Interviewer: The target is an Spx/MgsR family transcriptional regulator from Bacillota.

Target sequence: MKIFYDYPNCTTCKRAKNFLKEHSIEFEERNLKDVNLSKKEIKDVLGNRAPKNLFNTSGKTYRDMNLKVTLKNLSFDEAVDLLAKNSSLIKRPVFIDNENKIFLIGFKENEWQILIK

Starting minibinder sequence: SRDIERAVRELIPGGRFMRAVAVVVGNMMGGNLPAAVSYVLKNFPRREHPLMLEITREIVKLPAEGRPGGWSRREFLRRLRRLLRRIRRLILAR

Predicted structure:
Amino acid sequence: MKIFYDYPNCTTCKRAKNFLKEHSIEFEERNLKDVNLSKKEIKDVLGNRAPKNLFNTSGKTYRDMNLKVTLKNLSFDEAVDLLAKNSSLIKRPVFIDNENKIFLIGFKENEWQILIK
Amino acid sequence: SRDIERAVRELIPGGRFMRAVAVVVGNMMGGNLPAAVSYVLKNFPRREHPLMLEITREIVKLPAEGRPGGWSRREFLRRLRRLLRRIRRLILAR
Repeated sequence: MKIFYDYPNCTTCKRAKNFLKEHSIEFEERNLKDVNLSKKEIKDVLGNRAPKNLFNTSGKTYRDMNLKVTLKNLSFDEAVDLLAKNSSLIKRPVFIDNENKIFLIGFKENEWQILIK
Repeated sequence: SRDIERAVRELIPGGRFMRAVAVVVGNMMGGNLPAAVSYVLKNFPRREHPLMLEITREIVKLPAEGRPGGWSRREFLRRLRRLLRRIRRLILAR
């Protein structure tokens, strides 16, 4: 199963969803206002990259939590836990295809070409 | 790692294909698929993108040591070499 995590009023999410539909890629849509990513999903999406790569650094929650200053003081596990508990901190959209081991953060049309067979 | 780079150098035709396969394997080991895809699309002409994306998809499926379902280093290298021989055939048949 392929999972598409998006957020309301997100222009990049709309572009990504249209890309998936145009190429007949089936997916289950999940709204980040209603659900959180699991710690496993967060780790899979990040791979060996630093957790900052998944943080929505331009968002209100990021600013309100003063993460520009404090994120560097969090361990990897602490940062992953924060993302799992606060979906508003997560960059959107997130696309997960566990069967094919494809994990994508944000919509970059050229990189999303990996989905087209 | 040195064993992985040697395997790629030994099995993949030299030049741009060998460099790309090494980059994709390295990024797969690091869990950074976007970087692997970006490299392929930037460094190959559009007509070769389908081949390179297929190669990328095959490499990404290879379980890495230390990831869920990962292999011992010896078994990973054995399966990597088998995959690289298949990739070589795809490159030479194009």

Designer: All structures and binding outcomes here come from computed models of the complex, not from measurements.

Interviewer: The first mutation is V to D at position 60, in the binder's fourth helix, where valine touches target K101. What happens?

Designer: It ranks lower than the start. The aspartate has no reliable placement, but a charge may be poorly tolerated where a nonpolar side chain sat.

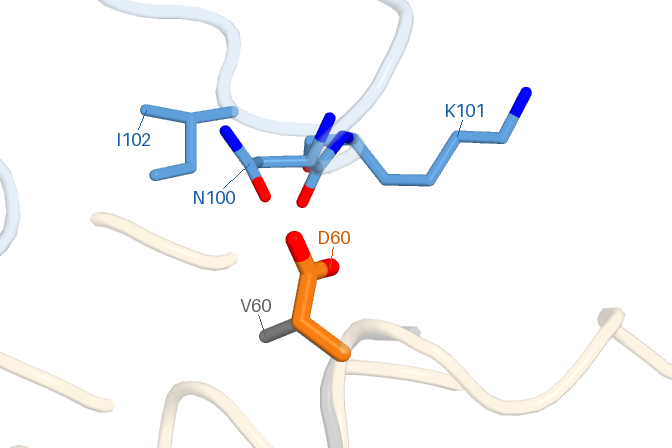
V to D at position 60, overlaid on the earlier pose, with the old side chain gray, the new one orange and target N100, K101 and I102 blue. Throughout, dashed lines are the polar contacts of just the one model drawn; the text follows the consensus of the predictions, so the two can differ.

Interviewer: One turn away, binder T56 rests against target I114. What about T to W at position 56?

Designer: Computed binding goes down. The new contacts are uncertain; tryptophan may simply be too large for the space.

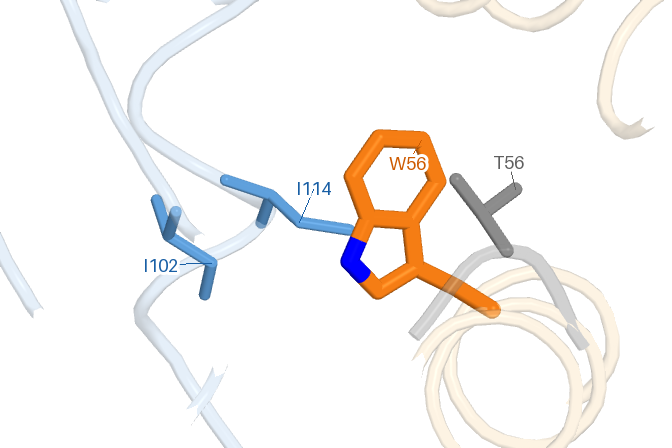
T to W at position 56, overlaid on the earlier pose, near target I102 and I114.

Interviewer: In the third helix, binder L41 meets target N110 and Q113. How does L to F at position 41 fare?

Designer: It ranks about level, so leucine stays. The ring's placement is unclear, though another hydrophobic side chain plausibly does the same job.

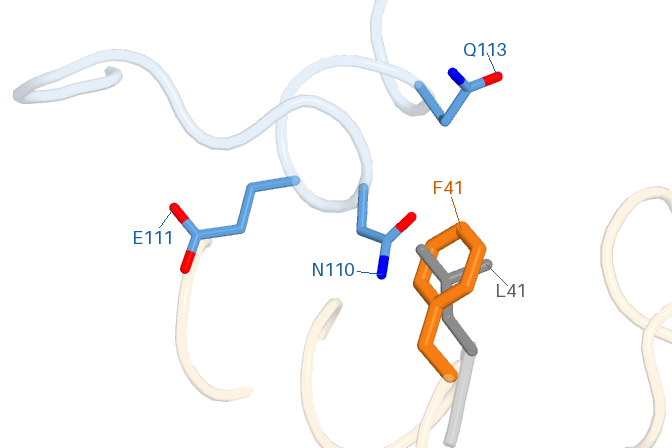
L to F at position 41, beside target N110, E111 and Q113.

Interviewer: And L to Q at position 41, replacing that same leucine?

Designer: That scores below the start. Without a dependable pose, I can only infer that this spot prefers a nonpolar surface to an amide.

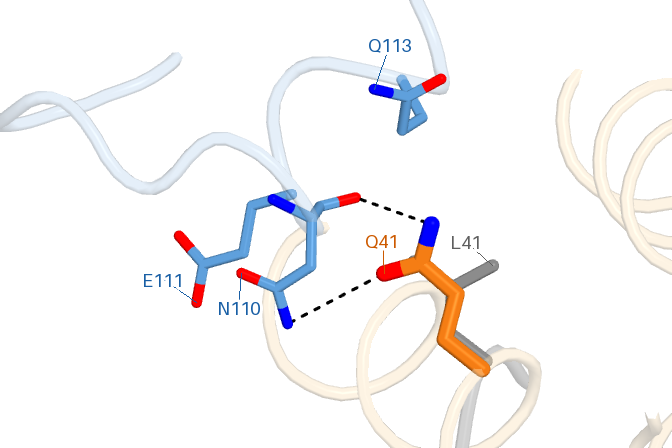
L to Q at position 41, with target N110, E111 and Q113.

Interviewer: Binder P34, early in the third helix, touches target E111. What does P to E at position 34 do?

Designer: It ranks far higher and becomes the working design. Glutamate keeps that contact and reaches target K108, whose positive charge may suit it, although no salt bridge is predicted. Elsewhere, binder M28 gains a backbone hydrogen bond to target N48, and binder R67 meets target G47. Binder L33 trades target I102 for E111, while binder V60 leaves target K101.

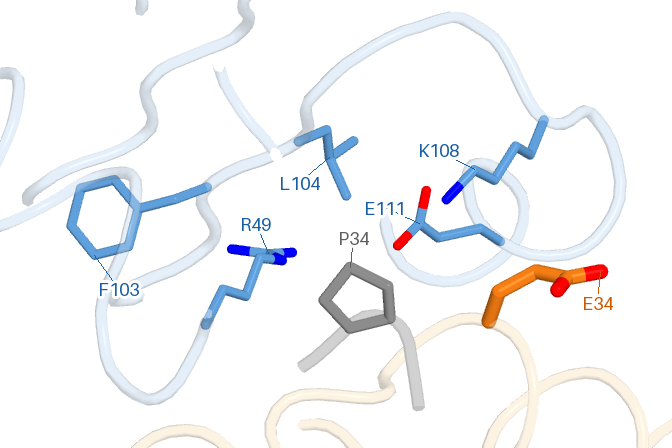
P to E at position 34, near target R49, K108 and E111.

Interviewer: With that glutamate against target K108 and E111, what about E to T at position 34?

Designer: Computed binding drops, so E34 stays. Threonine touches both residues and even adds hydrogen bonds to target E111. Those may not compensate for losing the negative charge near the lysine.

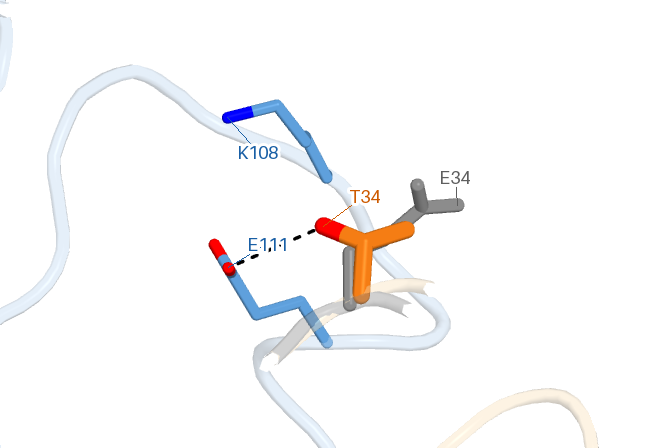
E to T at position 34, beside target K108 and E111.

Interviewer: Next door, binder L33 lies against target E111. What follows from L to K at position 33?

Designer: It scores far below the working design, despite offering an opposite charge. The pose is unresolved, but leucine's nonpolar bulk probably matters more here than charge pairing.

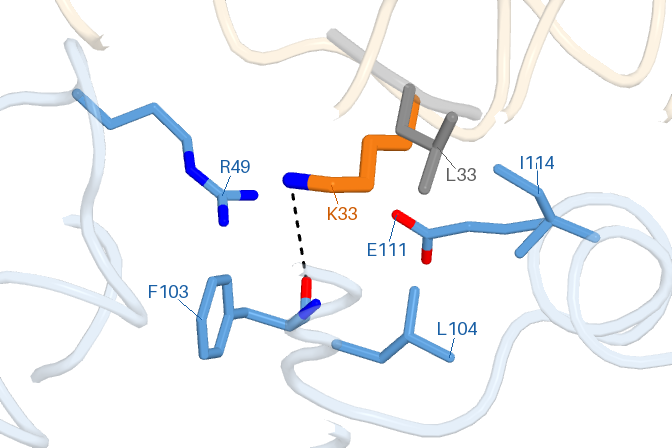
L to K at position 33, among target R49, L104, E111 and I114.

Interviewer: In the fourth helix, binder L53 contacts target I114. How about L to I at position 53?

Designer: It ranks far lower. Isoleucine still touches target I114, and binder L33 joins it. But binder M28 and R57 lose hydrogen bonds to target N48 and I116 respectively, and binder R67 leaves target G47. Branching closer to the backbone may shift how the helix sits.

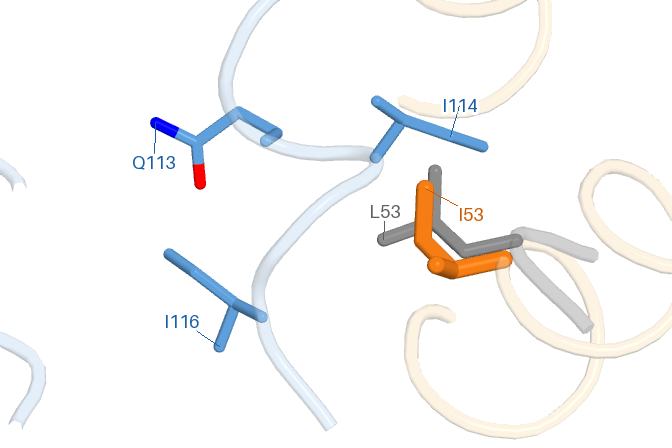
L to I at position 53, with target Q113, I114 and I116.

Interviewer: This round is L to Y at position 41, where leucine touches target N110 and Q113. The result?

Designer: Computed binding goes down sharply. Tyrosine hydrogen-bonds to target Q113 but loses N110, and binder R67 loses target G47. Since phenylalanine is tolerated in the starting design, the hydroxyl may be the trouble, though the backgrounds differ.

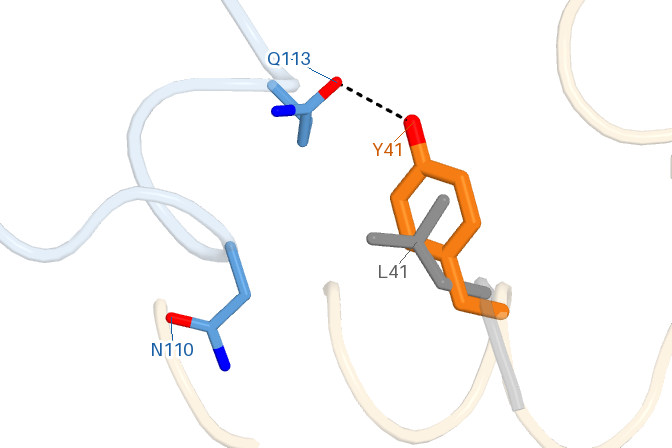
L to Y at position 41, beside target N110 and Q113.

Interviewer: Binder R57, in the fourth helix, touches target I102, I114 and K117 and hydrogen-bonds to the backbone of I114 and I116. What about R to K at position 57?

Designer: The variant ranks far lower. Lysine retains only the packing against target I114. Charge alone seems insufficient; arginine's longer reach and broad guanidinium group probably let it engage the backbone carbonyls.

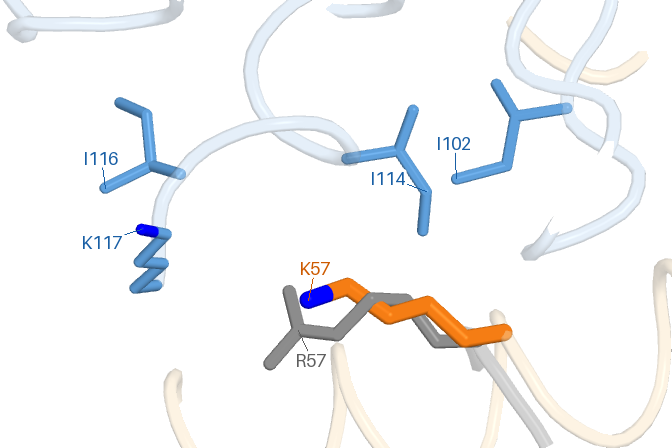
R to K at position 57, with target I102, I114, I116 and K117.

Interviewer: And R to E at position 57, starting from those same contacts?

Designer: It also scores far below the working design. No trustworthy pose emerges, but glutamate's carboxylate cannot donate arginine's hydrogen bonds, a likely cause.

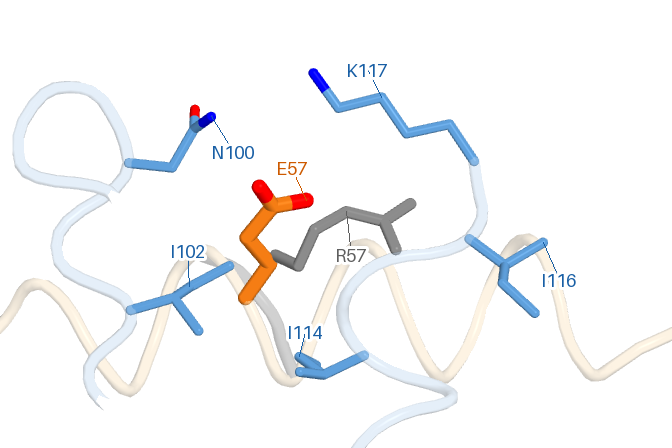
R to E at position 57, overlaid on the earlier pose, near target I102, I114, I116 and K117.

Interviewer: Binder M28, in the second helix, bonds to target N48 through its backbone. What does M to V at position 28 do?

Designer: Computed binding goes up, and V28 joins E34 in the working design. The backbone bond persists, and binder E65 makes its own to target N48. Binder L33 and V60 now reach target I114, while binder T56 leaves it. Valine's side chain shows no target contact, so the benefit is probably indirect.

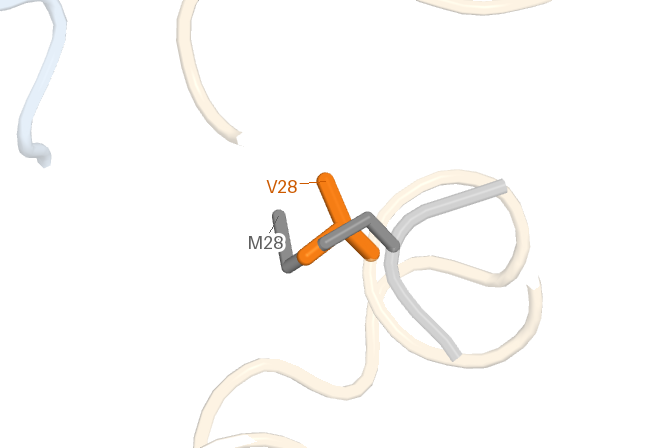
M to V at position 28, with no target residue near enough to draw.

Interviewer: Binder L33 now touches target E111 and I114. How does L to P at position 33 compare?

Designer: It ranks far lower. Proline meets target R49 instead, binder V37 and S38 lose target N110, and binder E65 loses target N48. The short, rigid ring may unseat the start of the helix.

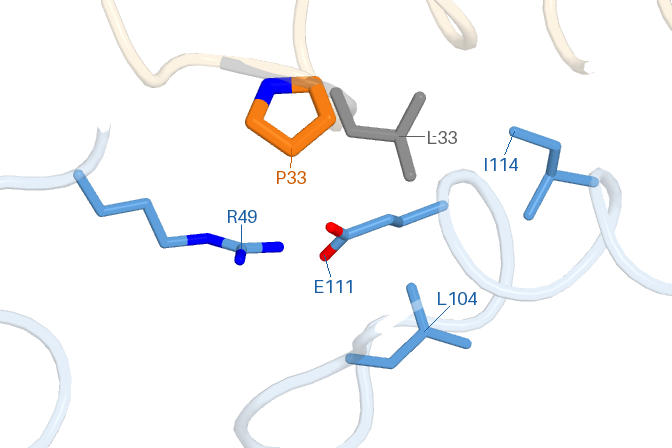
L to P at position 33, among target R49, L104, E111 and I114.

Interviewer: What about V to Y at position 60, where valine now sits against target I114?

Designer: Computed binding falls steeply. Tyrosine reaches target I102 and hydrogen-bonds to the backbone of target F103. However, binder V28 and E65 lose their bonds to target N48, and binder K61 leaves target K101. Making room for the ring likely displaces other contacts.

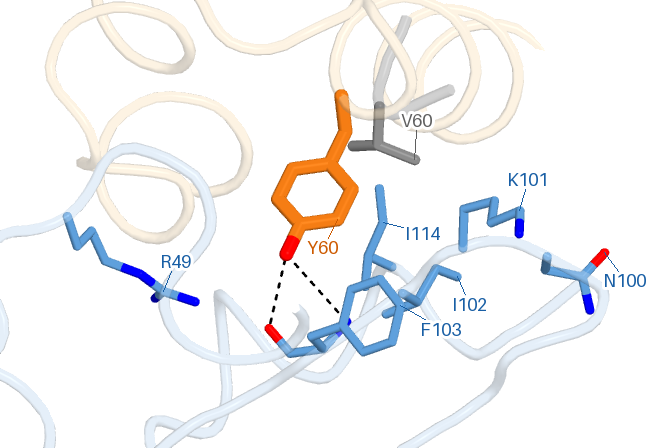
V to Y at position 60, near target K101, I102, F103 and I114.

Interviewer: And L to F at position 33, replacing the leucine against target E111 and I114?

Designer: That scores far below the working design. Phenylalanine keeps only target E111, and binder V28 loses its bond to target N48, though binder T56 regains target I114. Shape seems to matter here as well as hydrophobicity.

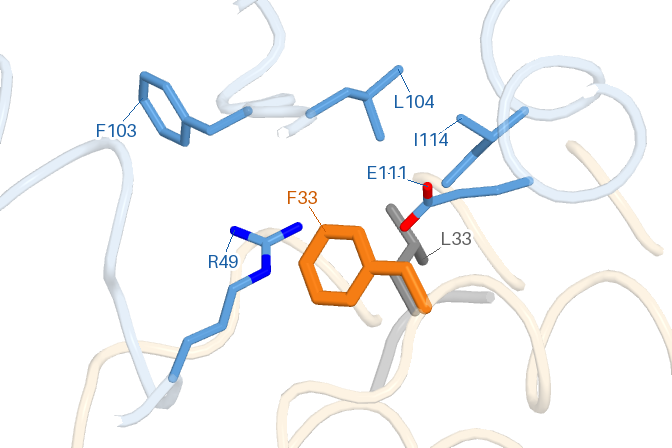
L to F at position 33, with target R49, L104, E111 and I114.

Interviewer: Back at the valine touching target I114, what comes of V to L at position 60?

Designer: The ranking is essentially unchanged, so valine stays. Leucine keeps target I114, binder T56 replaces L33 against that residue, and binder K61 loses target K101. A modest aliphatic side chain appears sufficient.

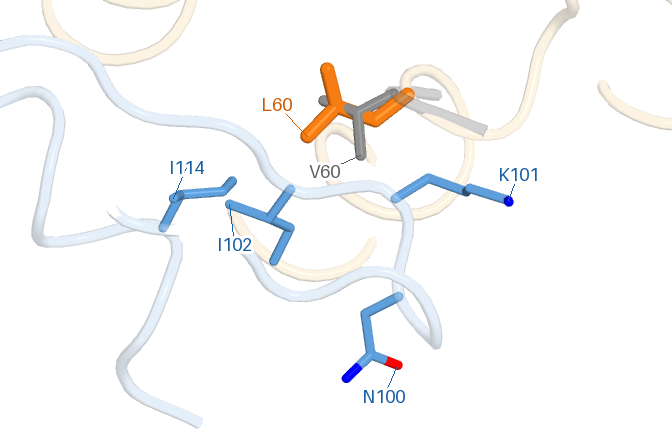
V to L at position 60, beside target K101, I102 and I114.

Interviewer: Binder P68, in the fourth helix, has no consistent contact with the target. What about P to E at position 68?

Designer: It ranks higher, and E68 enters the working design. Glutamate forms a salt bridge with target K101, which binder A64 now touches too, and binder T56 returns to target I114. The charge pair plausibly outweighs the contacts that binder V28, L33 and L53 lose with target N48, I114 and Q113, respectively.

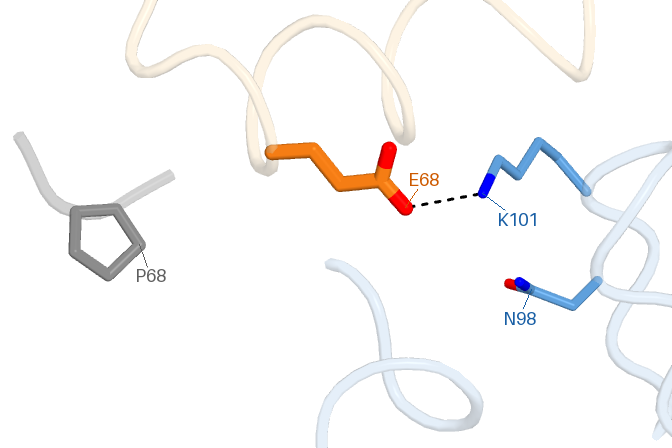
P to E at position 68, with the old binder overlaid on the new pose, near target N98 and K101.

Interviewer: That leaves binder L33 against target E111. How does L to S at position 33 fare?

Designer: Computed binding goes far down, so leucine stays. Serine hydrogen-bonds to target E111, and binder V60 replaces T56 against target I114. A small polar group apparently cannot substitute for leucine's bulk.

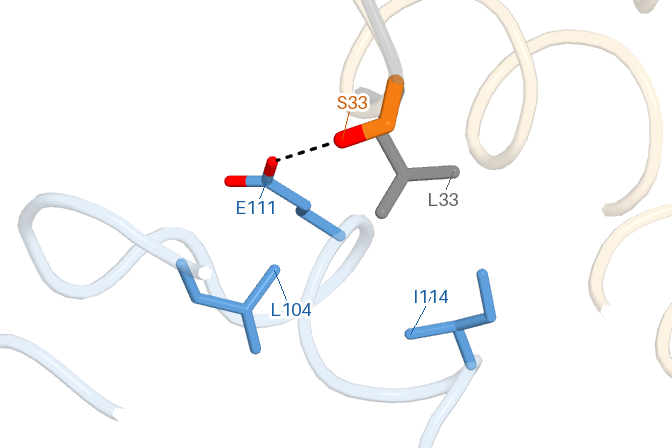
L to S at position 33, beside target L104, E111 and I114.

Interviewer: Which design ranks highest overall?

Designer: The one combining M to V at position 28, P to E at position 34 and P to E at position 68. It scores far above the start, with a confidently predicted interface.

Its sequence is: SRDIERAVRELIPGGRFMRAVAVVVGNVMGGNLEAAVSYVLKNFPRREHPLMLEITREIVKLPAEGREGGWSRREFLRRLRRLLRRIRRLILAR

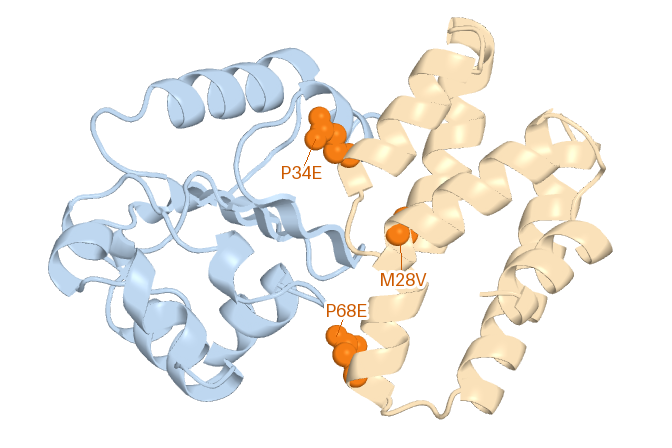
The whole final complex, with the target pale blue, the binder pale orange and side chains that differ from the start as orange spheres.

Interviewer: So what does this target want from a binder?

Designer: The predictions favor an interface built around target I114 and carried mainly by the binder's third and fourth helices. Binder R57 hydrogen-bonds to the target backbone there, with binder V37 and T56 packing alongside. Glutamates at binder positions 34 and 68 suit target K108 and K101.

On the binder, the models also prefer leucine at 33 and 53, valine at 28, leucine or phenylalanine at 41, and valine or leucine at 60. They disfavor polar groups at 33, 41 and 60, large rings at 33, 56 and 60, and even the conservative swaps tried at 53 and 57. An extra hydrogen bond is no guarantee of better predicted binding when it costs shape or charge complementarity.